An isoleucine on a loop, flanked in sequence by a lysine and a glycine, stood out as a hydrophobic landmark in a largely polar site. It belonged to the target, the S1 motif domain of exoribonuclease 2 from Actinobacillus succinogenes, and the binder was a 124-residue nanobody. All structures and effects on binding were computed predictions, not measurements.

Target sequence: KPEFQAEVQDCMRGGLRVQLLENGASVFVPASTIHPNKEEIQVNSDELAFYINGERRYKIGDIVNIQLTEVKEETRSLIGNLV

Starting nanobody: EVQLVESGGGVVQPGGSLRLSCAASGFTVSSNSMYWYRQAAGIERELIAAIFRDGTTRYVDSVKGRFTISRDNSENTMYLQMNSLRAEDTGLYYCARRDASASVRSRSDYFGSWGQGTLVTVSS

Computed backbone of the complex, before any changes:
Amino acid sequence: KPEFQAEVQDCMRGGLRVQLLENGASVFVPASTIHPNKEEIQVNSDELAFYINGERRYKIGDIVNIQLTEVKEETRSLIGNLV
Amino acid sequence: EVQLVESGGGVVQPGGSLRLSCAASGFTVSSNSMYWYRQAAGIERELIAAIFRDGTTRYVDSVKGRFTISRDNSENTMYLQMNSLRAEDTGLYYCARRDASASVRSRSDYFGSWGQGTLVTVSS
């Protein structure tokens, strides 16, 4: 299954918004696919960072690998998960 | 080859303004995600603003509404307009480019190039 490199552009309670390096496509990565317990997830807007159990796991500018999982035609948006 | 030169720092009173410049050579600023960081005494360098390749900008809460990141493709230069400066804005300011070859997941502090920094002092 193909993997894509992407740059983290936003960290939100609901997940990460990333942009594919190869073509600039915007992809949403739901928090539920990153960590099963949402009570352990925090977003620090003073750092633009996504925390799990008090550890900074992602922040703006990080390069991650993702797989696309869904295309939402009604909003023309892409959904993926971290690999 | 790749070089980033910050300038525009200085001493300013609280409430004042400064415009920082980041002159780039060896790459095109508009084709790269670019960042401003600052480092206060005794503190690790921290991200404060980003401008992505598509022009989208992001700011940490402490500078949002006061600082504006921009770029000028004809001068190959990125800028940081700092308004309503406060004592806590004092520090050494750096610009940075994300190294496009970096594929390391969750290594948030990895960057391919740094400038030398420009000092901003906000004091009354």

Numbering ran sequentially along each chain, without an antibody scheme. At the start, binder L47 and F52 rested against that isoleucine, target I60. In the binder's CDR1, S33 and Y35 hydrogen-bonded to target E7, and in CDR2, R58 formed a salt bridge with target D10. Framework residues V60 and D61 met the target stretch from S45 to L48, while CDR3 reached target G61 and I63 through R98, and target R56 and K59 through D109. Each design was compared with the baseline, the best design up to that point.

The first design replaced A with V at position 100 and S with G at position 103, both in CDR3, and predicted affinity increased. The alanine had only grazed target L21, whereas the valine packed against it. Position 103 gave up a faint contact with target Q5. A larger hydrophobic side chain beside a leucine was a plausible source of the gain, although the replacements were not tested separately. Both entered the baseline.

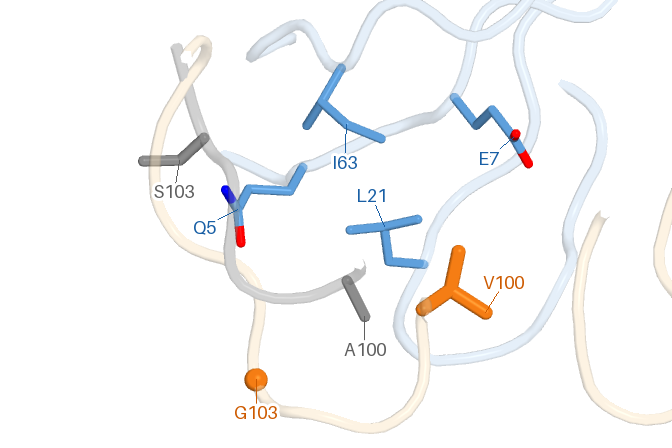
A to V at position 100 and S to G at position 103 near target Q5, E7, L21 and I63, with old side chains gray, new ones orange and target residues blue. Each close-up shows one of several predicted models, with close polar atoms joined by dashes; the text goes by what most predictions agree on, which may be fewer bonds.

Changing R to P at position 105, S to Q at position 106 and R to P at position 107 left predicted binding about the same. This part of CDR3 had scarcely met the target. Now P105 lay against target N65, Q106 packed and paired backbones with target I63, and P107 brushed target D62. The extra contacts brought no net benefit, and the baseline stayed.

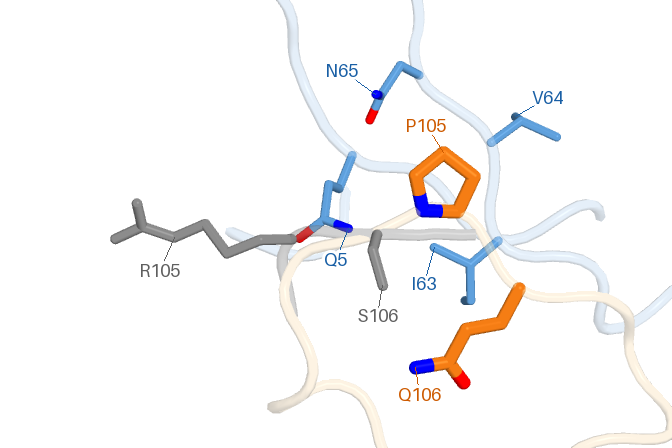
S to Q at position 106 and R to P at position 105, overlaid near target Q5, I63, V64 and N65.

With S to I at position 101, S to Q at position 106 and R to P at position 107, predicted binding was slightly stronger. Position 101, previously free, gained a backbone hydrogen bond to target Q5, as did binder G103. Q106 again paired with target I63, and P107 skimmed target D62. The loop may have settled better along the target's strands. All three replacements were carried forward.

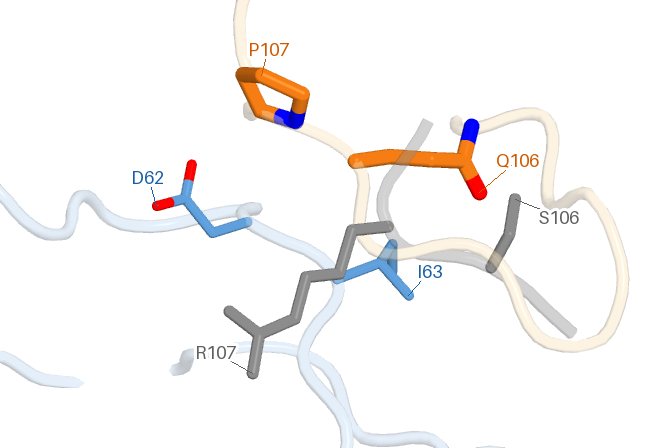
S to Q at position 106 and R to P at position 107, overlaid near target D62 and I63.

The next design combined R to P at position 105, Y to D at position 110 and F to L at position 111, and predicted affinity hardly moved. R105 had lightly touched several target residues, including I63 and N65; the proline instead sat against target Q5, L21 and I63. Positions 110 and 111 stayed off the target. Binder F52 lost its contact with target I60, so gains and losses may have cancelled. Nothing was kept.

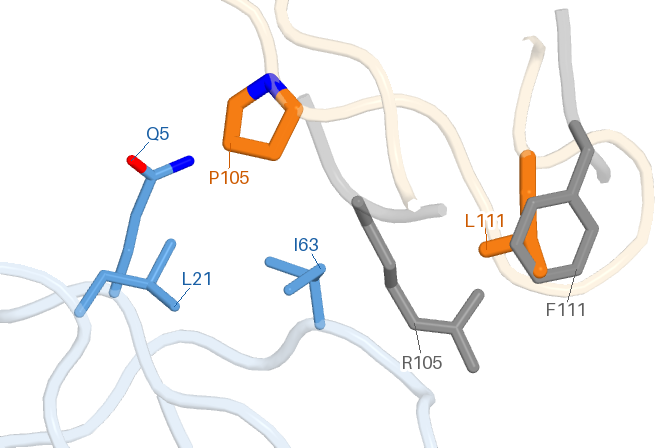
R to P at position 105 and F to L at position 111, overlaid near target Q5, L21 and I63.

A to P at position 102, R to P at position 105 and F to L at position 111 were together expected to leave affinity much as it was. Position 102 grazed target Q5 as before, P105 leaned on target N65, and L111 made no lasting contact. Binder G103 gained a hydrogen bond to target N65, but binder V100 left target I63. The baseline was retained.

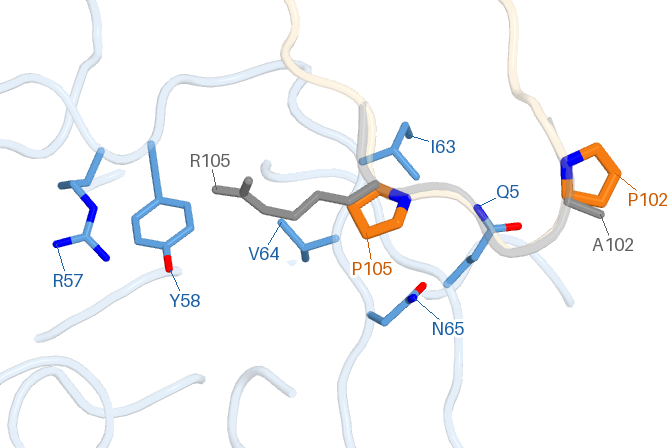
R to P at position 105 and A to P at position 102, with target Q5, I63 and N65.

D to E at position 99 with R to P at position 105 was predicted to destabilize the complex. Neither acid at position 99 engaged the target. P105 traded the arginine's light contacts for packing against target L21, while binder V100 lost its own contact with that leucine. This rearrangement may have caused the decline, and the pair was dropped.

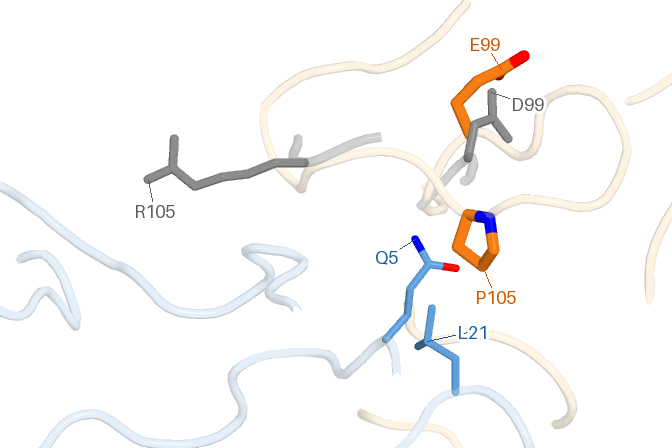
R to P at position 105 and D to E at position 99, overlaid near target Q5 and L21.

R to P at position 105 with F to L at position 111 gave essentially unchanged predicted binding. The proline settled on target N65, and position 111 remained out of contact. Binder G103 picked up a hydrogen bond to target N65, but binder R98 let go of target G61 and I63. The exchange appeared even and was not adopted.

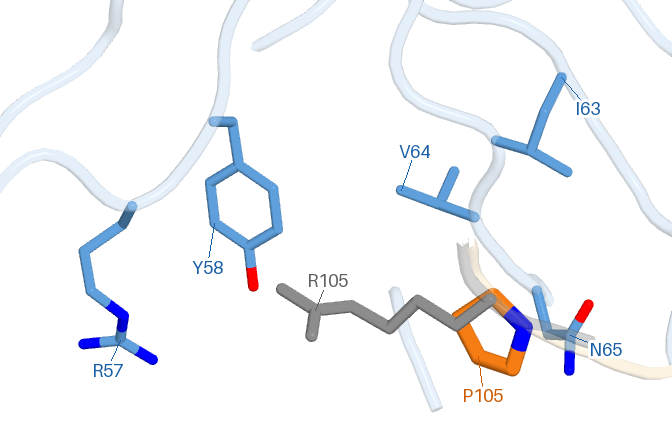
R to P at position 105, with target R57, Y58, I63, V64 and N65.

After D to G at position 54, A to P at position 102 and R to P at position 105, predicted affinity was similar to that of the baseline. The glycine removed a CDR2 hydrogen bond to target Q19, but the backbone of neighboring binder R53 bonded to Q19 instead, perhaps compensating. Both prolines made only glancing contacts, and the baseline stood.

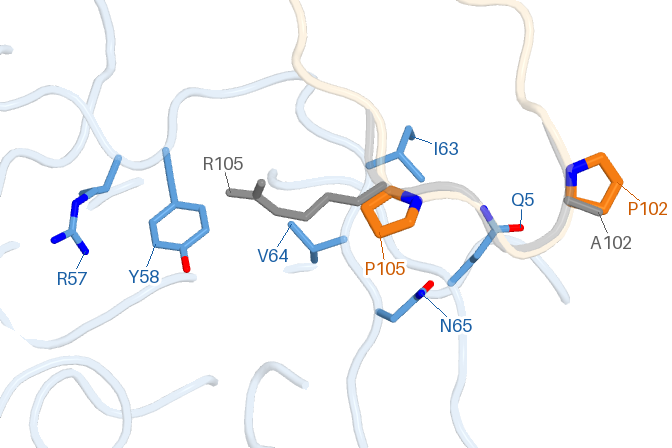
R to P at position 105 and A to P at position 102, beside target Q5, I63 and N65.

Another design joined D to E at position 99, A to P at position 102 and R to P at position 105, and was predicted neither to stabilize nor to destabilize the complex. E99 stayed away from the target, and the prolines touched it as lightly as their predecessors had. The design was not kept, but it showed that E99 with P105 was not unfavorable in every setting.

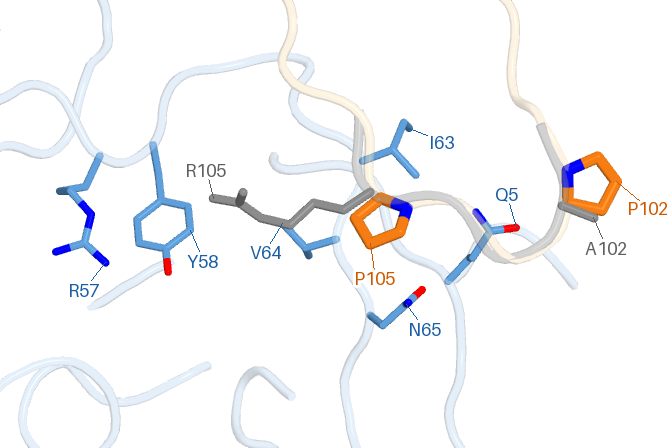
R to P at position 105 and A to P at position 102, near target Q5, R57, Y58 and I63 to N65.

Combining D to E at position 99, A to P at position 102, R to P at position 105 and F to L at position 111 made little difference to predicted affinity. Of the four, only P105 gained a firm contact, with target N65. Binder S108 exchanged a hydrogen bond to the backbone of target I60 for packing against target K59. The baseline did not change.

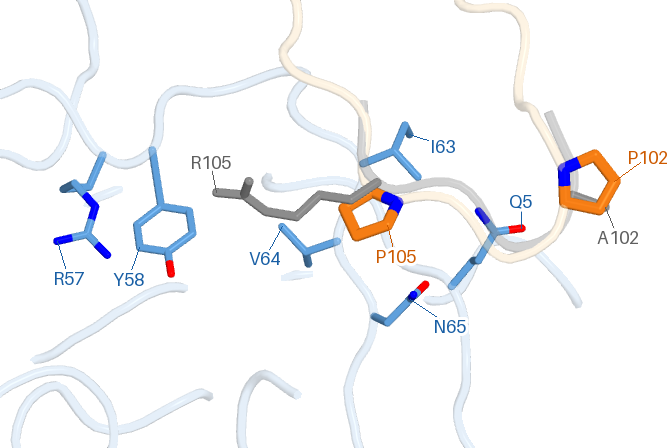
R to P at position 105 and A to P at position 102, shown with target Q5, I63, V64 and N65.

With D to G at position 54, A to P at position 102, Y to D at position 110 and F to L at position 111, predicted affinity increased greatly. The replaced residues' own contacts did not explain this: G54 lost the bond to target Q19, P102 still grazed target Q5, D110 remained free, and L111 just reached target G61. Elsewhere, however, binder Y35 gained packing against target I60 and a hydrogen bond to the backbone of target G61, while binder L47 gained target L48.

The effect was therefore probably indirect, through a closer seating of the nanobody. Each replacement had already appeared in a neutral design, always alongside P105, so none could take the credit alone. All four joined the baseline.

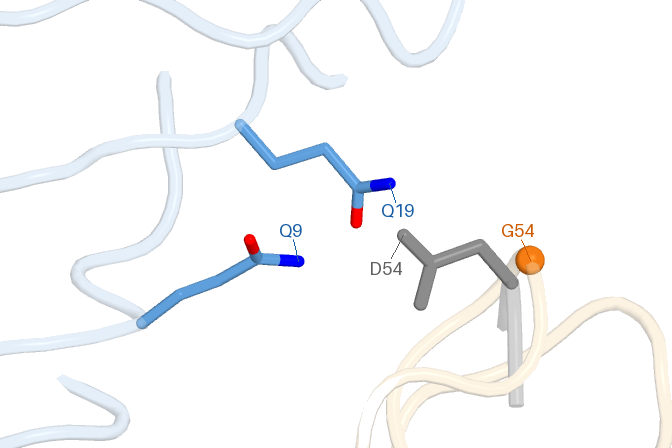
D to G at position 54, with target Q9 and Q19.

Y to H at position 35, R to T at position 53, I to L at position 101 and D to E at position 109 were expected to reduce affinity sharply. No reliable arrangement of the complex emerged, so the new contacts were unknown. In the baseline, Y35 had linked target E7, I60 and G61, R53 had bonded to target Q19 and L21, and I101 and D109 had held target Q5 and R56. A shorter histidine might not have spanned the tyrosine's partners, but any of the four could have contributed. The design was discarded.

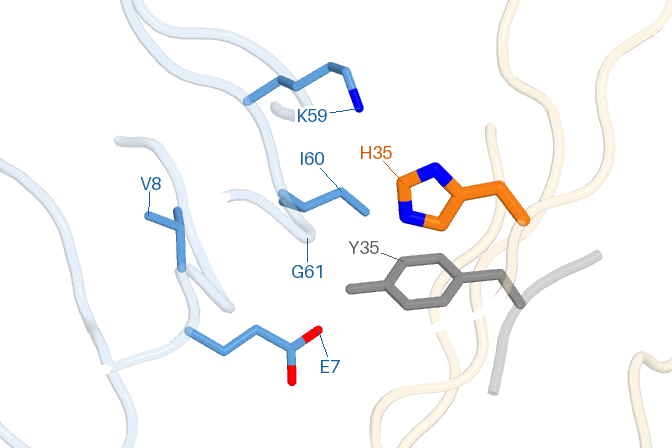
Y to H at position 35, with target E7, V8, K59, I60 and G61.

V to G at position 100 and Q to S at position 106 made predicted binding far weaker. Glycine offered no side chain to target L21, and the serine bonded to target K59 in place of the packing and backbone pairing with target I63. Binder Y35 also slipped off target I60. Losing two CDR3 footholds likely outweighed the new contacts of binder P102 with target Q5 and L21, and neither replacement was kept.

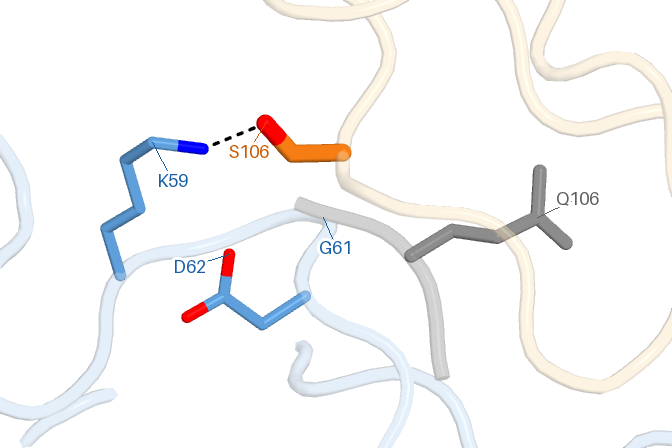
Q to S at position 106, overlaid near target K59, G61 and D62.

For S to A at position 33, F to Q at position 52 and D to Y at position 109, predicted affinity decreased steeply. Alanine lacked the hydroxyl that had bonded to target E7. Glutamine kept the phenylalanine's contact with target Q9 but not with E7 or I60, and the uncharged tyrosine could not form the salt bridge to target R56. Each loss was a plausible contributor, and the baseline remained.

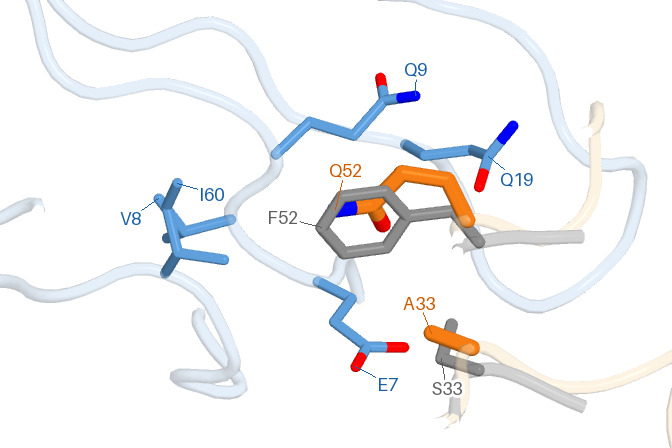
F to Q at position 52 and S to A at position 33, with target E7, Q9 and I60.

A design carrying S to H at position 33, R to Y at position 53, P to K at position 102 and Q to W at position 106 was predicted to destabilize the complex severely. The nanobody could not be placed with confidence. Bulky rings may have fitted poorly where S33 had bonded to target E7 and Q106 had lain along target I63, though no contacts were available to confirm this. It was set aside.

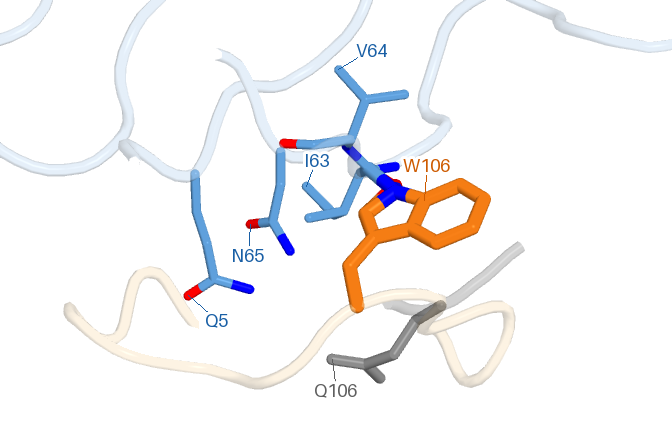
Q to W at position 106, overlaid near target Q5, I63, V64 and N65.

F to T at position 52, R to N at position 58 and D to W at position 109 gave much weaker predicted binding. Here too the binding geometry was uncertain. F52 and R58 had both covered target I60, while R58 and D109 had paired with the opposite charges of target D10 and R56. Removing the ring and both charges presumably left too little complementarity, and the baseline was preserved.

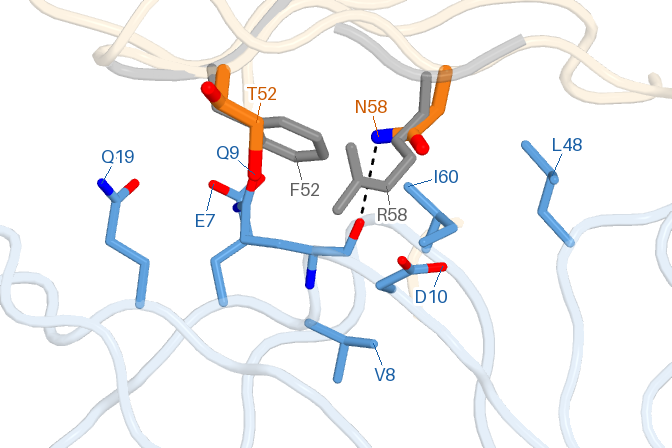
R to N at position 58 and F to T at position 52, with target E7, Q9, D10 and I60.

I to G at position 101 and S to G at position 108 were expected to reduce affinity greatly. I101 had bonded through its backbone to target Q5, and S108 had hydrogen-bonded to target I60 and D62 while resting on G61. Neither glycine held on to the target, and binder Y35 lost its contacts with target I60 and G61. Added flexibility and the missing hydroxyl may both have loosened CDR3. Neither replacement went forward.

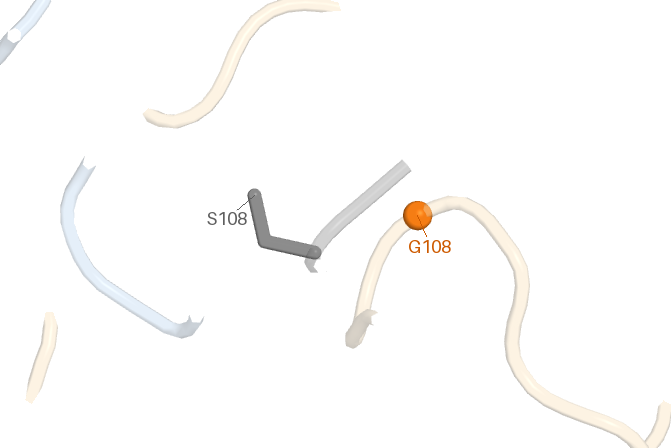
S to G at position 108, with the old binder overlaid on the new pose and no target residue near enough to draw.

With A to I at position 50, R to N at position 53, V to S at position 104 and P to H at position 107, predicted affinity decreased by a large margin. Light touches became real contacts, I50 with target I60 and H107 with target Q5, I63 and N65, and S104 kept the backbone bond to target Q5. However, N53 lost the bonds to target Q19 and L21, the nanobody shifted, and binder Y35 lost its bond to target E7 and its packing against I60. Local gains apparently came at the expense of the overall fit, and the design was rejected.

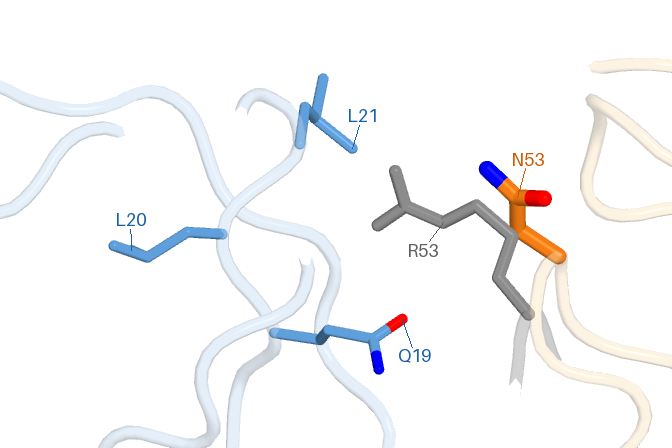
R to N at position 53, with target Q19, L20 and L21.

F to L at position 52, Y to W at position 59 and I to T at position 101 led to weaker predicted binding. Leucine retained target Q9 but no longer reached E7 or I60, suggesting that hydrophobicity alone could not substitute for the ring. Position 59 stayed marginal, and T101 preserved the backbone bond to target Q5. The salt bridge from binder D109 to target R56 also disappeared. These replacements were not kept.

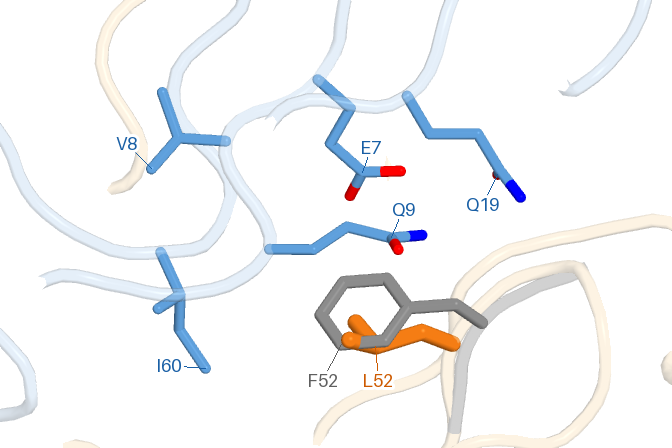
F to L at position 52, with target E7, V8, Q9, Q19 and I60.

The best design overall thus carried G54, V100, I101, P102, G103, Q106, P107, D110 and L111. Its predicted binding was far stronger than that of the starting nanobody, and its interface was modelled with confidence.

Final nanobody: EVQLVESGGGVVQPGGSLRLSCAASGFTVSSNSMYWYRQAAGIERELIAAIFRGGTTRYVDSVKGRFTISRDNSENTMYLQMNSLRAEDTGLYYCARRDVIPGVRQPSDDLGSWGQGTLVTVSS

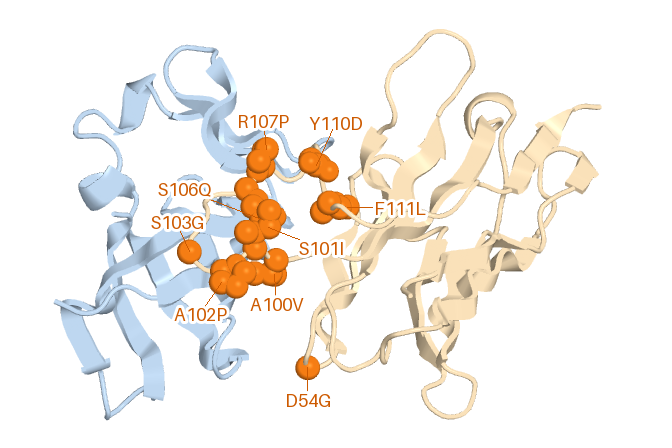
The final complex, with the target pale blue, the binder pale orange and side chains that differ from the start as orange spheres.

The predictions favored a binder that surrounded target I60 while satisfying the polar groups nearby. On the binder, that meant aromatic Y35 and F52, hydrophobic L47, and hydroxyls at positions 33 and 35 for target E7. It also meant a positive side chain at position 58 for target D10 and a negative one at position 109 for target R56, with R53 retained beside target Q19 and L21. In CDR3, the favored pattern was a hydrophobic V100 against target L21, backbone bonds to target Q5, Q106 along target I63 and a small polar S108 beside target D62.

Because replacements came in groups, these individual preferences remained inferences. Designs with proline at position 105 never improved predicted binding. The predictions disfavored designs that removed the aromatic ring at position 52, broke the charge pairs, put glycine at CDR3 positions 100, 101 or 108, or gained new contacts while pulling binder Y35 away from target E7, I60 and G61.